Designing a nanobody against a PilT domain protein

The target is a PilT domain protein from Granulicella tundricola. Its site combines helical surfaces with loops, mixing hydrophobic and charged side chains.

Target sequence: MDLLLDSHPMLWSMYEPERLSPSVASLIFDRTNRLFASLGSIMDISHKAAFHKLPLVGSNVYKLLEQLRKYDCTILPITQPDVLAATALPLIHGDPFDRLYIAQAQRHRLTILTKDEHMKKYDVQTIW

Starting nanobody: EVQLVESGGGLVQAGGSLRLSCVASGITIGNAIMAWYRQPPGNERDWVATILGTKTDYADSVKGRFTVSRDNAKNTLYLQMNSLEPEDTATYYCWDFDDDIWGQGTLVTVSS

A model of the two together, with the target as the first chain:
């Protein structure tokens, strides 16, 4: 299964991996699954954490990237087709980074690992 | 539209306790990364506590005295403040990480 990590499972795997539910842990640690993360999500996390001085959330981009590499996670770059696809999405989410990674999930045929029920309003697959 | 409304502030004597509430609408608080901040009079806004999943984290100045929690049925975030000191006097804000939205704040005044 090709999984795109939402910000929450990304942060939880970094800060609270021992407390992941058995179902989420089995998805992340099953080596038959391919894990993906959007560079847009990484930027959003690091910007918010730095701007608001939030020590728990990954304000150190290098540490976040290091943990993603340990999971053999592919970091998706932001491409022009991604940006154009994001502009065409229904206006359900206001956050441009959310819209960007939804567009990337569609274009790369990824299943989003997320609890966010609003994702069901888009033409994407989700799991949790 | 996401809205956060804090309440529970007031005047309390040193050593006392207060519980602050932050009622959320437009988000499901159980799925959110939430935090409490405070702004002492004439000072910058300082981080107090964060809740992410089951994990909580606290500023050193409040550790052991303050507890963050949530009630998913009421869609409400709490800050239980015990052993209050005059230095805890501030306007307290809740904050939603995903939407970068603040509440309006609730004033806590701790008298000596």
């Amino acid at each position: 299964m090709d999984l795109l990590l939402d910000s929450h499972p990304m942060l939880w795997s970094m800060y609270e991996p021992e407390r992941l539910s058995p179902s989420v842990a089995s998805l992340i640690f099953d080596r038959t699954n391919r894990l993906f993360a959007s560079l847009g999500s990484i930027m959003d996390i690091s910007h918010k954490a730095a701007f608001h001085k939030l020590p728990l959330v990954g304000s150190n981009v290098y540490k976040l990237l290091e943990q993603l590499r340990k999971y053999d996670c592919t970091i998706l770059p932001i491409t022009q087709p991604d940006v154009l696809a994001a502009t065409a999405l229904p206006l359900i989410h206001g956050d441009p980074f959310d819209r960007l990674y939804i567009a990337q999930a569609q274009r790369h045929r990824l299943t989003i690992l997320t609890k966010d029920e609003h994702m069901k309003k888009y033409d994407v697959q989700t799991i949790w | 539209e996401v809205q956060l409304v804090e309440s529970g502030g007031g005047l309390v004597q040193a050593g006392g306790s207060l519980r602050l509430s932050c009622v959320a609408s437009g988000i499901t608080i159980g799925n959110a990364i939430m935090a409490w901040y405070r702004q002492p009079p004439g000072n910058e806004r300082d981080w107090v506590a964060t809740i992410l999943g089951t994990k909580t984290d606290y500023a050193d100045s409040v550790k052991g005295r303050f507890t963050v929690s949530r009630d998913n049925a009421k869609n409400t975030l709490y800050l239980q403040m015990n052993s209050l000191e005059p230095e805890d006097t501030a306007t307290y804000y809740c904050w939603d990480f995903d939407d970068d939205i603040w509440g309006q704040g609730t004033l806590v005044t701790v008298s000596s």

Numbering runs sequentially along each chain, without an antibody scheme. Structures and binding outcomes are all predictions, untested by experiment. Each step mutates the parent sequence, the best nanobody so far.

Step 1. What do p.Asn31Tyr in CDR1 and p.Trp95Asn in CDR3 do together? Result: a large predicted loss. In the parent, Asn31 hydrogen-bonds through backbone to target His8, and Trp95 lies against target His52 and Leu54. The variant has no reliable pose. Losing the broad tryptophan ring is a plausible cause, but neither mutation is tested alone.

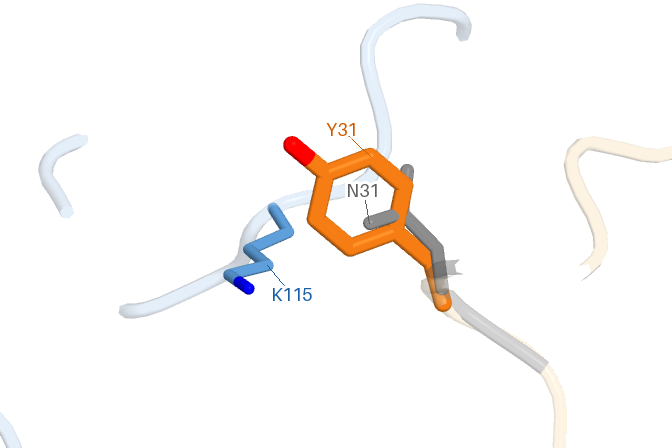
The p.Asn31Tyr variant on the parent's pose near target Lys115, with the old side chain gray, the new orange and target residues blue. Each close-up shows one of several predicted models, with close polar atoms joined by dashes; the text goes by what most predictions agree on, which may be fewer bonds.

Step 2. How does p.Leu52Asn in CDR2 fare with p.Asp98Tyr in CDR3? Result: the pair scores far below the parent and cannot be placed confidently. Leu52 normally rests on target Trp12, while Asp98 hydrogen-bonds to target His8 and, through backbone, Lys48. Either the lost hydrophobic surface or the bulky replacement for aspartate could be responsible.

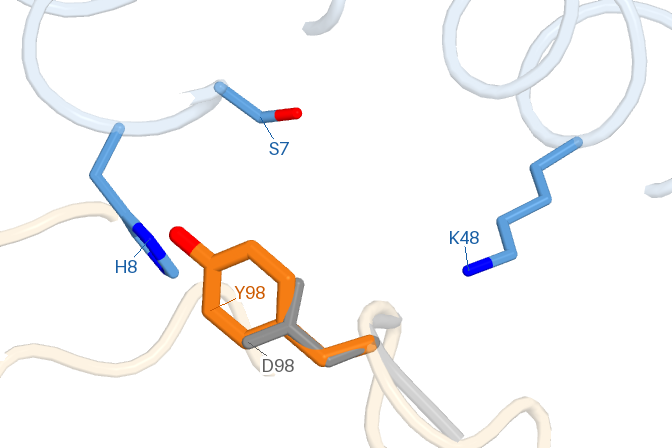
The p.Asp98Tyr variant on the parent's pose, with target Ser7, His8 and Lys48.

Step 3. Can isoleucine stand in for phenylalanine in CDR3, with p.Phe97Ile? Result: the predicted loss is large, and the pose becomes uncertain. Phe97 nestles among target Ile45, Lys48, Leu54 and Val57, with a backbone hydrogen bond to Lys48. Isoleucine is also hydrophobic, so the ring's size and flat shape probably matter.

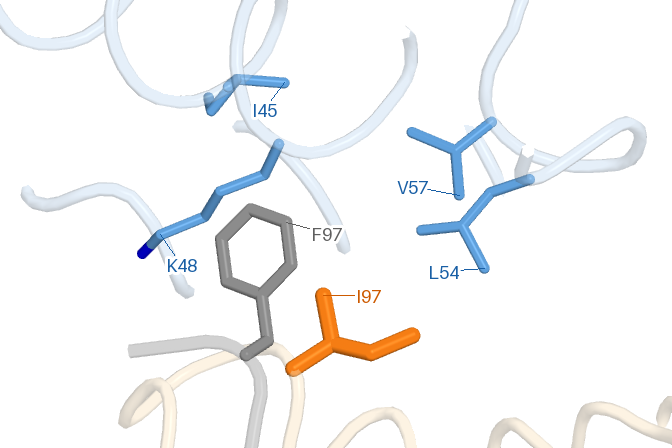
The p.Phe97Ile mutation with target Ile45, Lys48, Leu54 and Val57.

Step 4. What about p.Asp98Pro in CDR3? Result: it scores below the parent. Proline meets target Leu11 and Trp12 and makes a backbone hydrogen bond to His8, but the bond to Lys48 goes and the pose shifts. Binder Ile33 gains contacts with target Tyr15 and Glu16, and binder Asp96 pairs with target Arg19, while CDR2 loses contacts with Trp12, Tyr15 and Glu16. Aspartate seems to help hold the original orientation.

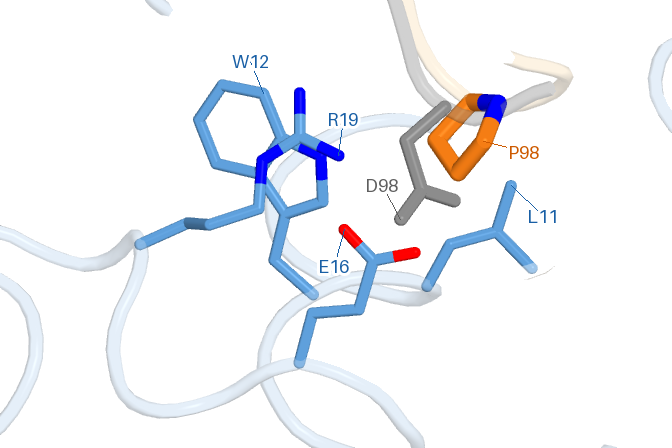
The p.Asp98Pro mutation, with the parent on the new pose, near target Leu11, Trp12, Glu16 and Arg19.

Step 5. What follows from p.Thr50Asn in CDR2 plus p.Asp100Ile in CDR3? Result: a predicted loss, with no dependable pose. The parent's Thr50 touches target Leu54 and Leu56, which may suit a more polar amide poorly. Its Asp100 hydrogen-bonds to target His52, as an isoleucine side chain cannot. The two effects cannot be separated.

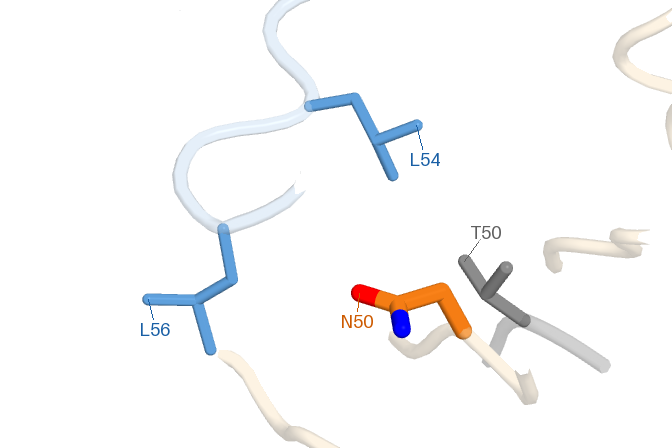
The p.Thr50Asn mutation with target Leu54 and Leu56.

Step 6. How does CDR2 respond to p.Thr54Gly and p.Lys55Glu? Result: the variant scores about level with the parent, which stays. Thr54 and Lys55 both hydrogen-bond to target Glu16, and Lys55 lies along target Tyr15 and Leu56. Afterwards, Gly54 only grazes target Arg19, and Glu55 brings a like charge near Glu16. Binder Leu52 gains contact with Leu56, perhaps compensating.

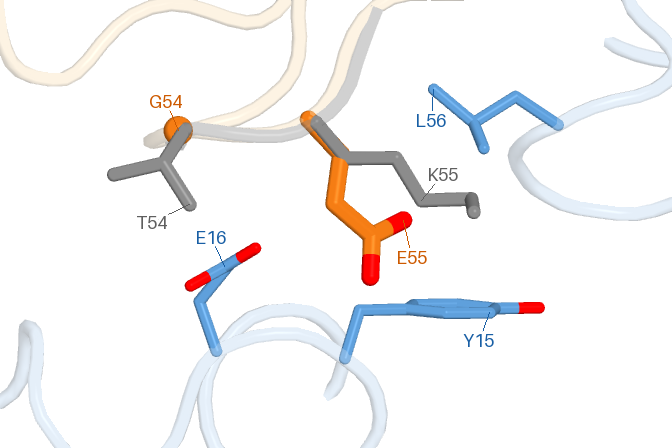
The p.Lys55Glu and p.Thr54Gly mutations, with the parent on the new pose, near target Tyr15, Glu16 and Leu56.

Step 7. And p.Thr54Arg in CDR2 with p.Asp99Ser in CDR3? Result: little predicted change, so neither is kept. Arg54 bonds to target Glu16 through backbone, in place of threonine's contacts, but sits near the likewise positive target Arg19. Binder position 99 makes no lasting contact with either side chain.

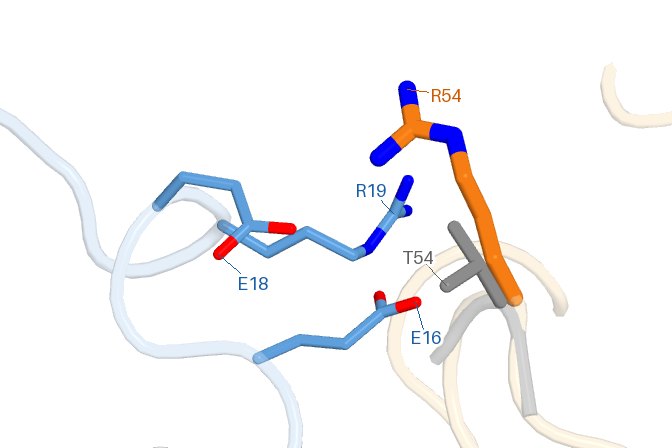
The p.Thr54Arg mutation, with the parent on the new pose, near target Glu16, Glu18 and Arg19.

Step 8. What does p.Thr54Gly do alone? Result: it roughly ties the parent and is set aside. Glycine still reaches target Glu16 with a backbone hydrogen bond, though binder Asp57 leaves target Leu56. The threonine side chain appears dispensable.

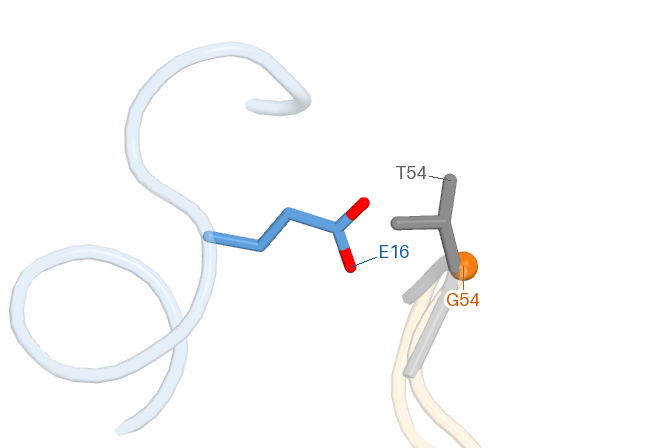
The p.Thr54Gly mutation, with the parent on the new pose, near target Glu16.

Step 9. Where do p.Asp57Ser in CDR2 and p.Phe97Arg in CDR3 lead? Result: the design scores far below the parent, without a trustworthy pose. Asp57 ordinarily touches target Leu56. Arginine would put a charge into Phe97's largely hydrophobic pocket, beside target Lys48. That reading agrees with step 3, although serine may contribute.

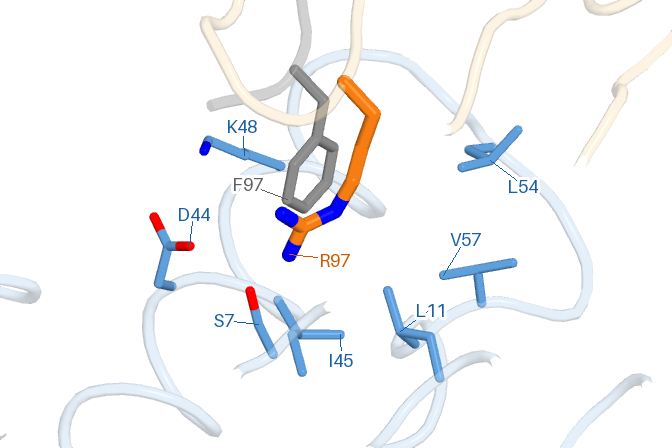
The p.Phe97Arg mutation with target Ser7, Leu11, Asp44, Ile45, Lys48, Leu54 and Val57.

Step 10. What happens with p.Leu52Arg in CDR2 and p.Asp100Glu in CDR3? Result: a large predicted loss, leaving the pose unresolved. Arginine replaces the hydrophobic contact on target Trp12 with a charged group, and glutamate lengthens the acid that bonds to target His52. Either could disturb the fit.

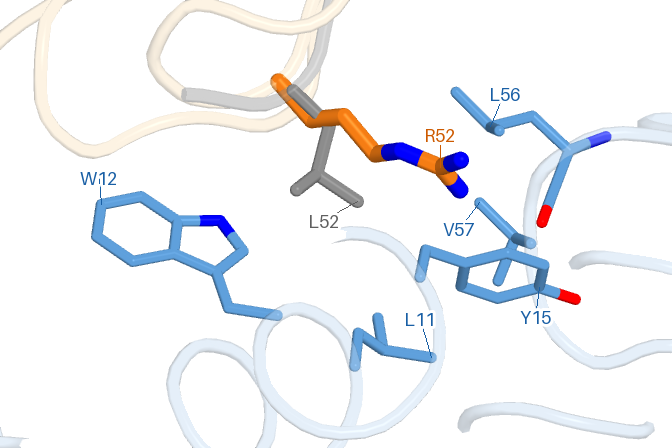
The p.Leu52Arg variant on the parent's pose, with target Leu11, Trp12, Tyr15, Leu56 and Val57.

Step 11. Does p.Ile33Val in CDR1 make a difference? Result: the prediction is about the same, and isoleucine stays. Both side chains merely brush target Leu11 and Val57, so trimming one carbon probably costs little.

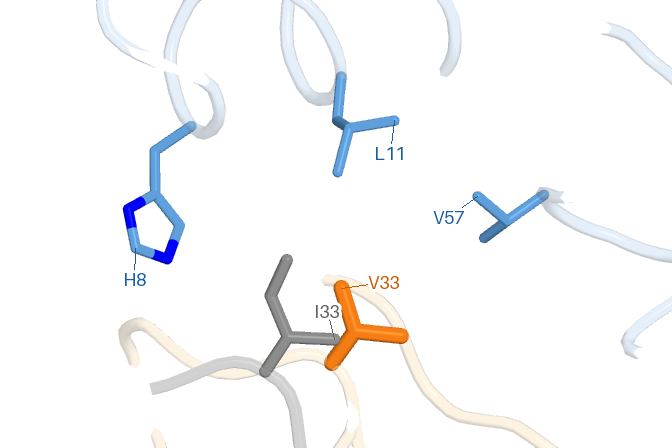
The p.Ile33Val mutation with target His8, Leu11 and Val57.

Step 12. How do p.Asn31Asp in CDR1 and p.Lys55His in CDR2 perform? Result: they score above the parent and are carried forward. Position 31, previously bonded through backbone to target His8, now forms a salt bridge with target Lys115. His55 retains lysine's contact with target Tyr15 and backbone bond to Glu16. Binder residues 50, 55 and 57 lose target Leu56, and Phe97 loses target Val57. The new charge pair may outweigh those losses, but its share is unknown.

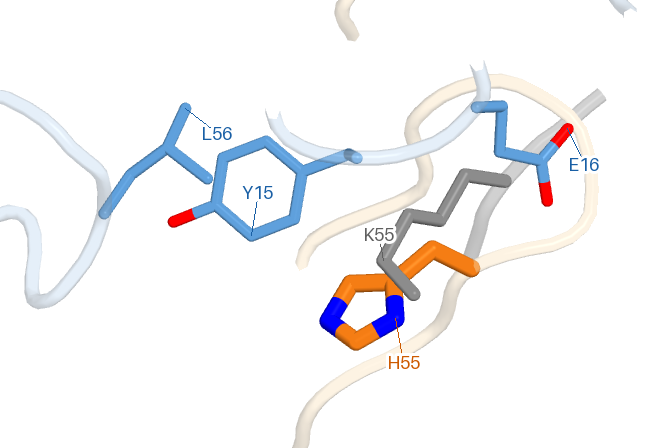
The p.Lys55His mutation with target Tyr15, Glu16 and Leu56.

Step 13. What comes of p.Gly53Leu and p.Thr54Phe in CDR2? Result: a predicted gain, giving a new parent sequence. Where glycine hardly reached the target, Leu53 covers Trp12 and bonds through backbone to Glu16. Phe54 gives up threonine's side-chain bond to Glu16, keeps the backbone one and lies against target Arg19. Together they probably bury more surface.

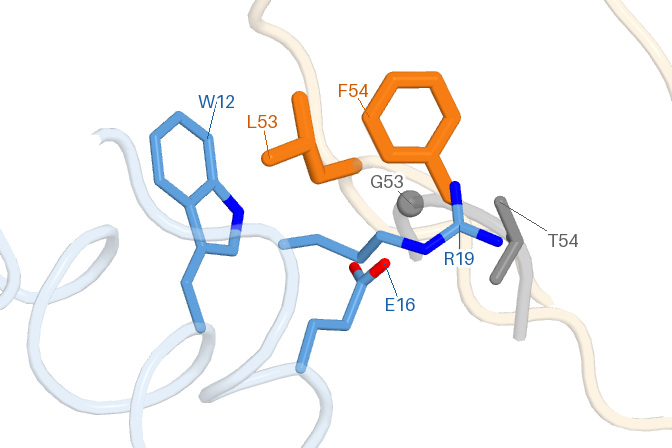
The p.Gly53Leu and p.Thr54Phe mutations with target Trp12, Glu16 and Arg19.

Step 14. What is the effect of p.Ala35Leu in CDR1? Result: it scores far below the parent. Leucine presses on target Leu54, which alanine scarcely reached, while binder Leu52 leaves target Leu11 and binder Asp100 stops packing against target His52. Crowding is possible, but these modest contact changes do not explain so large a drop.

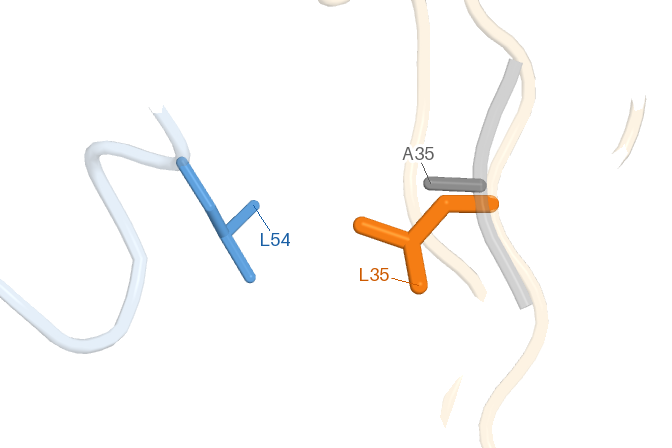
The p.Ala35Leu mutation with target Leu54.

Step 15. How does p.His55Trp in CDR2 compare? Result: this is a predicted gain, and it joins the parent sequence. Tryptophan keeps histidine's contacts with target Tyr15 and Glu16, including the backbone bond, and also reaches Leu56. Binder Leu53 gains packing against Glu16, while binder Leu52 leaves target Leu11 and Trp12. The wider ring likely spans this patch better.

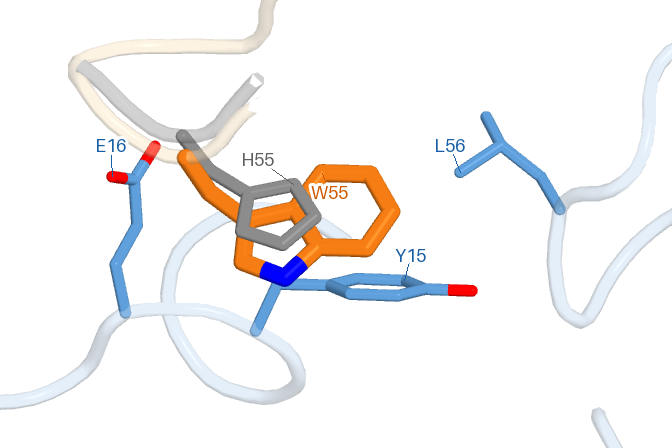
The p.His55Trp mutation with target Tyr15, Glu16 and Leu56.

Step 16. What do p.Ala32Asn and p.Ile33Gln do in CDR1? Result: the pair scores below the parent. Position 32 stays barely in reach of target His8. Ile33 now packs against that histidine, whereas glutamine only skims it and its neighbors. Binder Asp31 loses its backbone bond to His8, and Leu53 its packing against target Glu16 and Arg19, although Trp47 gains target Leu54. The polar replacements may loosen both loops.

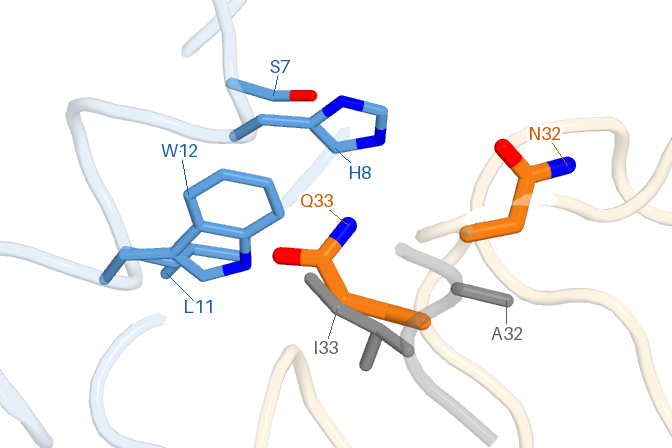
The p.Ile33Gln and p.Ala32Asn mutations with target Ser7, His8, Leu11 and Trp12.

The best design comes from step 15 and carries p.Asn31Asp, p.Gly53Leu, p.Thr54Phe and p.His55Trp (originally lysine). It scores far above the start, with a confidently modelled interface.

Final sequence: EVQLVESGGGLVQAGGSLRLSCVASGITIGDAIMAWYRQPPGNERDWVATILLFWTDYADSVKGRFTVSRDNAKNTLYLQMNSLEPEDTATYYCWDFDDDIWGQGTLVTVSS

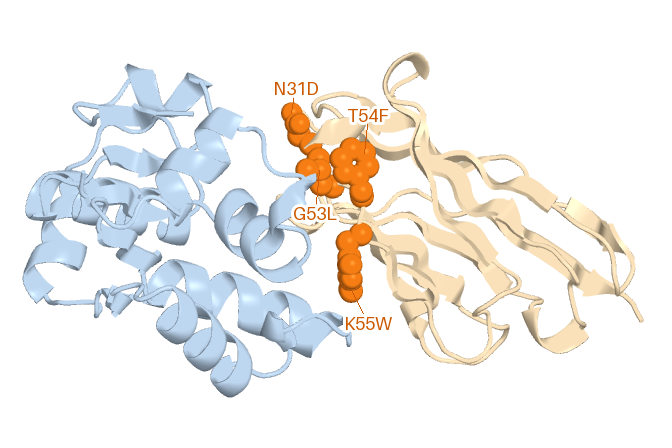
The final complex, with the target pale blue, the binder pale orange and side chains that differ from the start as orange spheres.

What does this target want? The predictions favor phenylalanine at binder position 97, among target Leu11, Ile45, Lys48 and Leu54, and aspartate at 98, bonding to target His8 and Lys48. Binder Tyr37, Trp95, Asp100 and Trp102 surround target His52, while framework Glu44 pairs with target Lys53 and Trp47 rests on target Pro55.

In CDR2, the predictions favor tryptophan at 55 across target Tyr15 and Leu56, with leucine at 53 and phenylalanine at 54, supported only as a pair, over target Trp12 and Arg19. All make backbone bonds to target Glu16. In CDR1, an acid at 31 facing target Lys115 and a hydrophobic residue at 33 look suitable.

The predictions argue against leucine at binder position 35, proline at 98 and replacing Phe97. Polar replacements at binder positions 33, 50, 52 and 95, and changes to Asp100, also warrant caution, though that evidence comes only from paired mutations.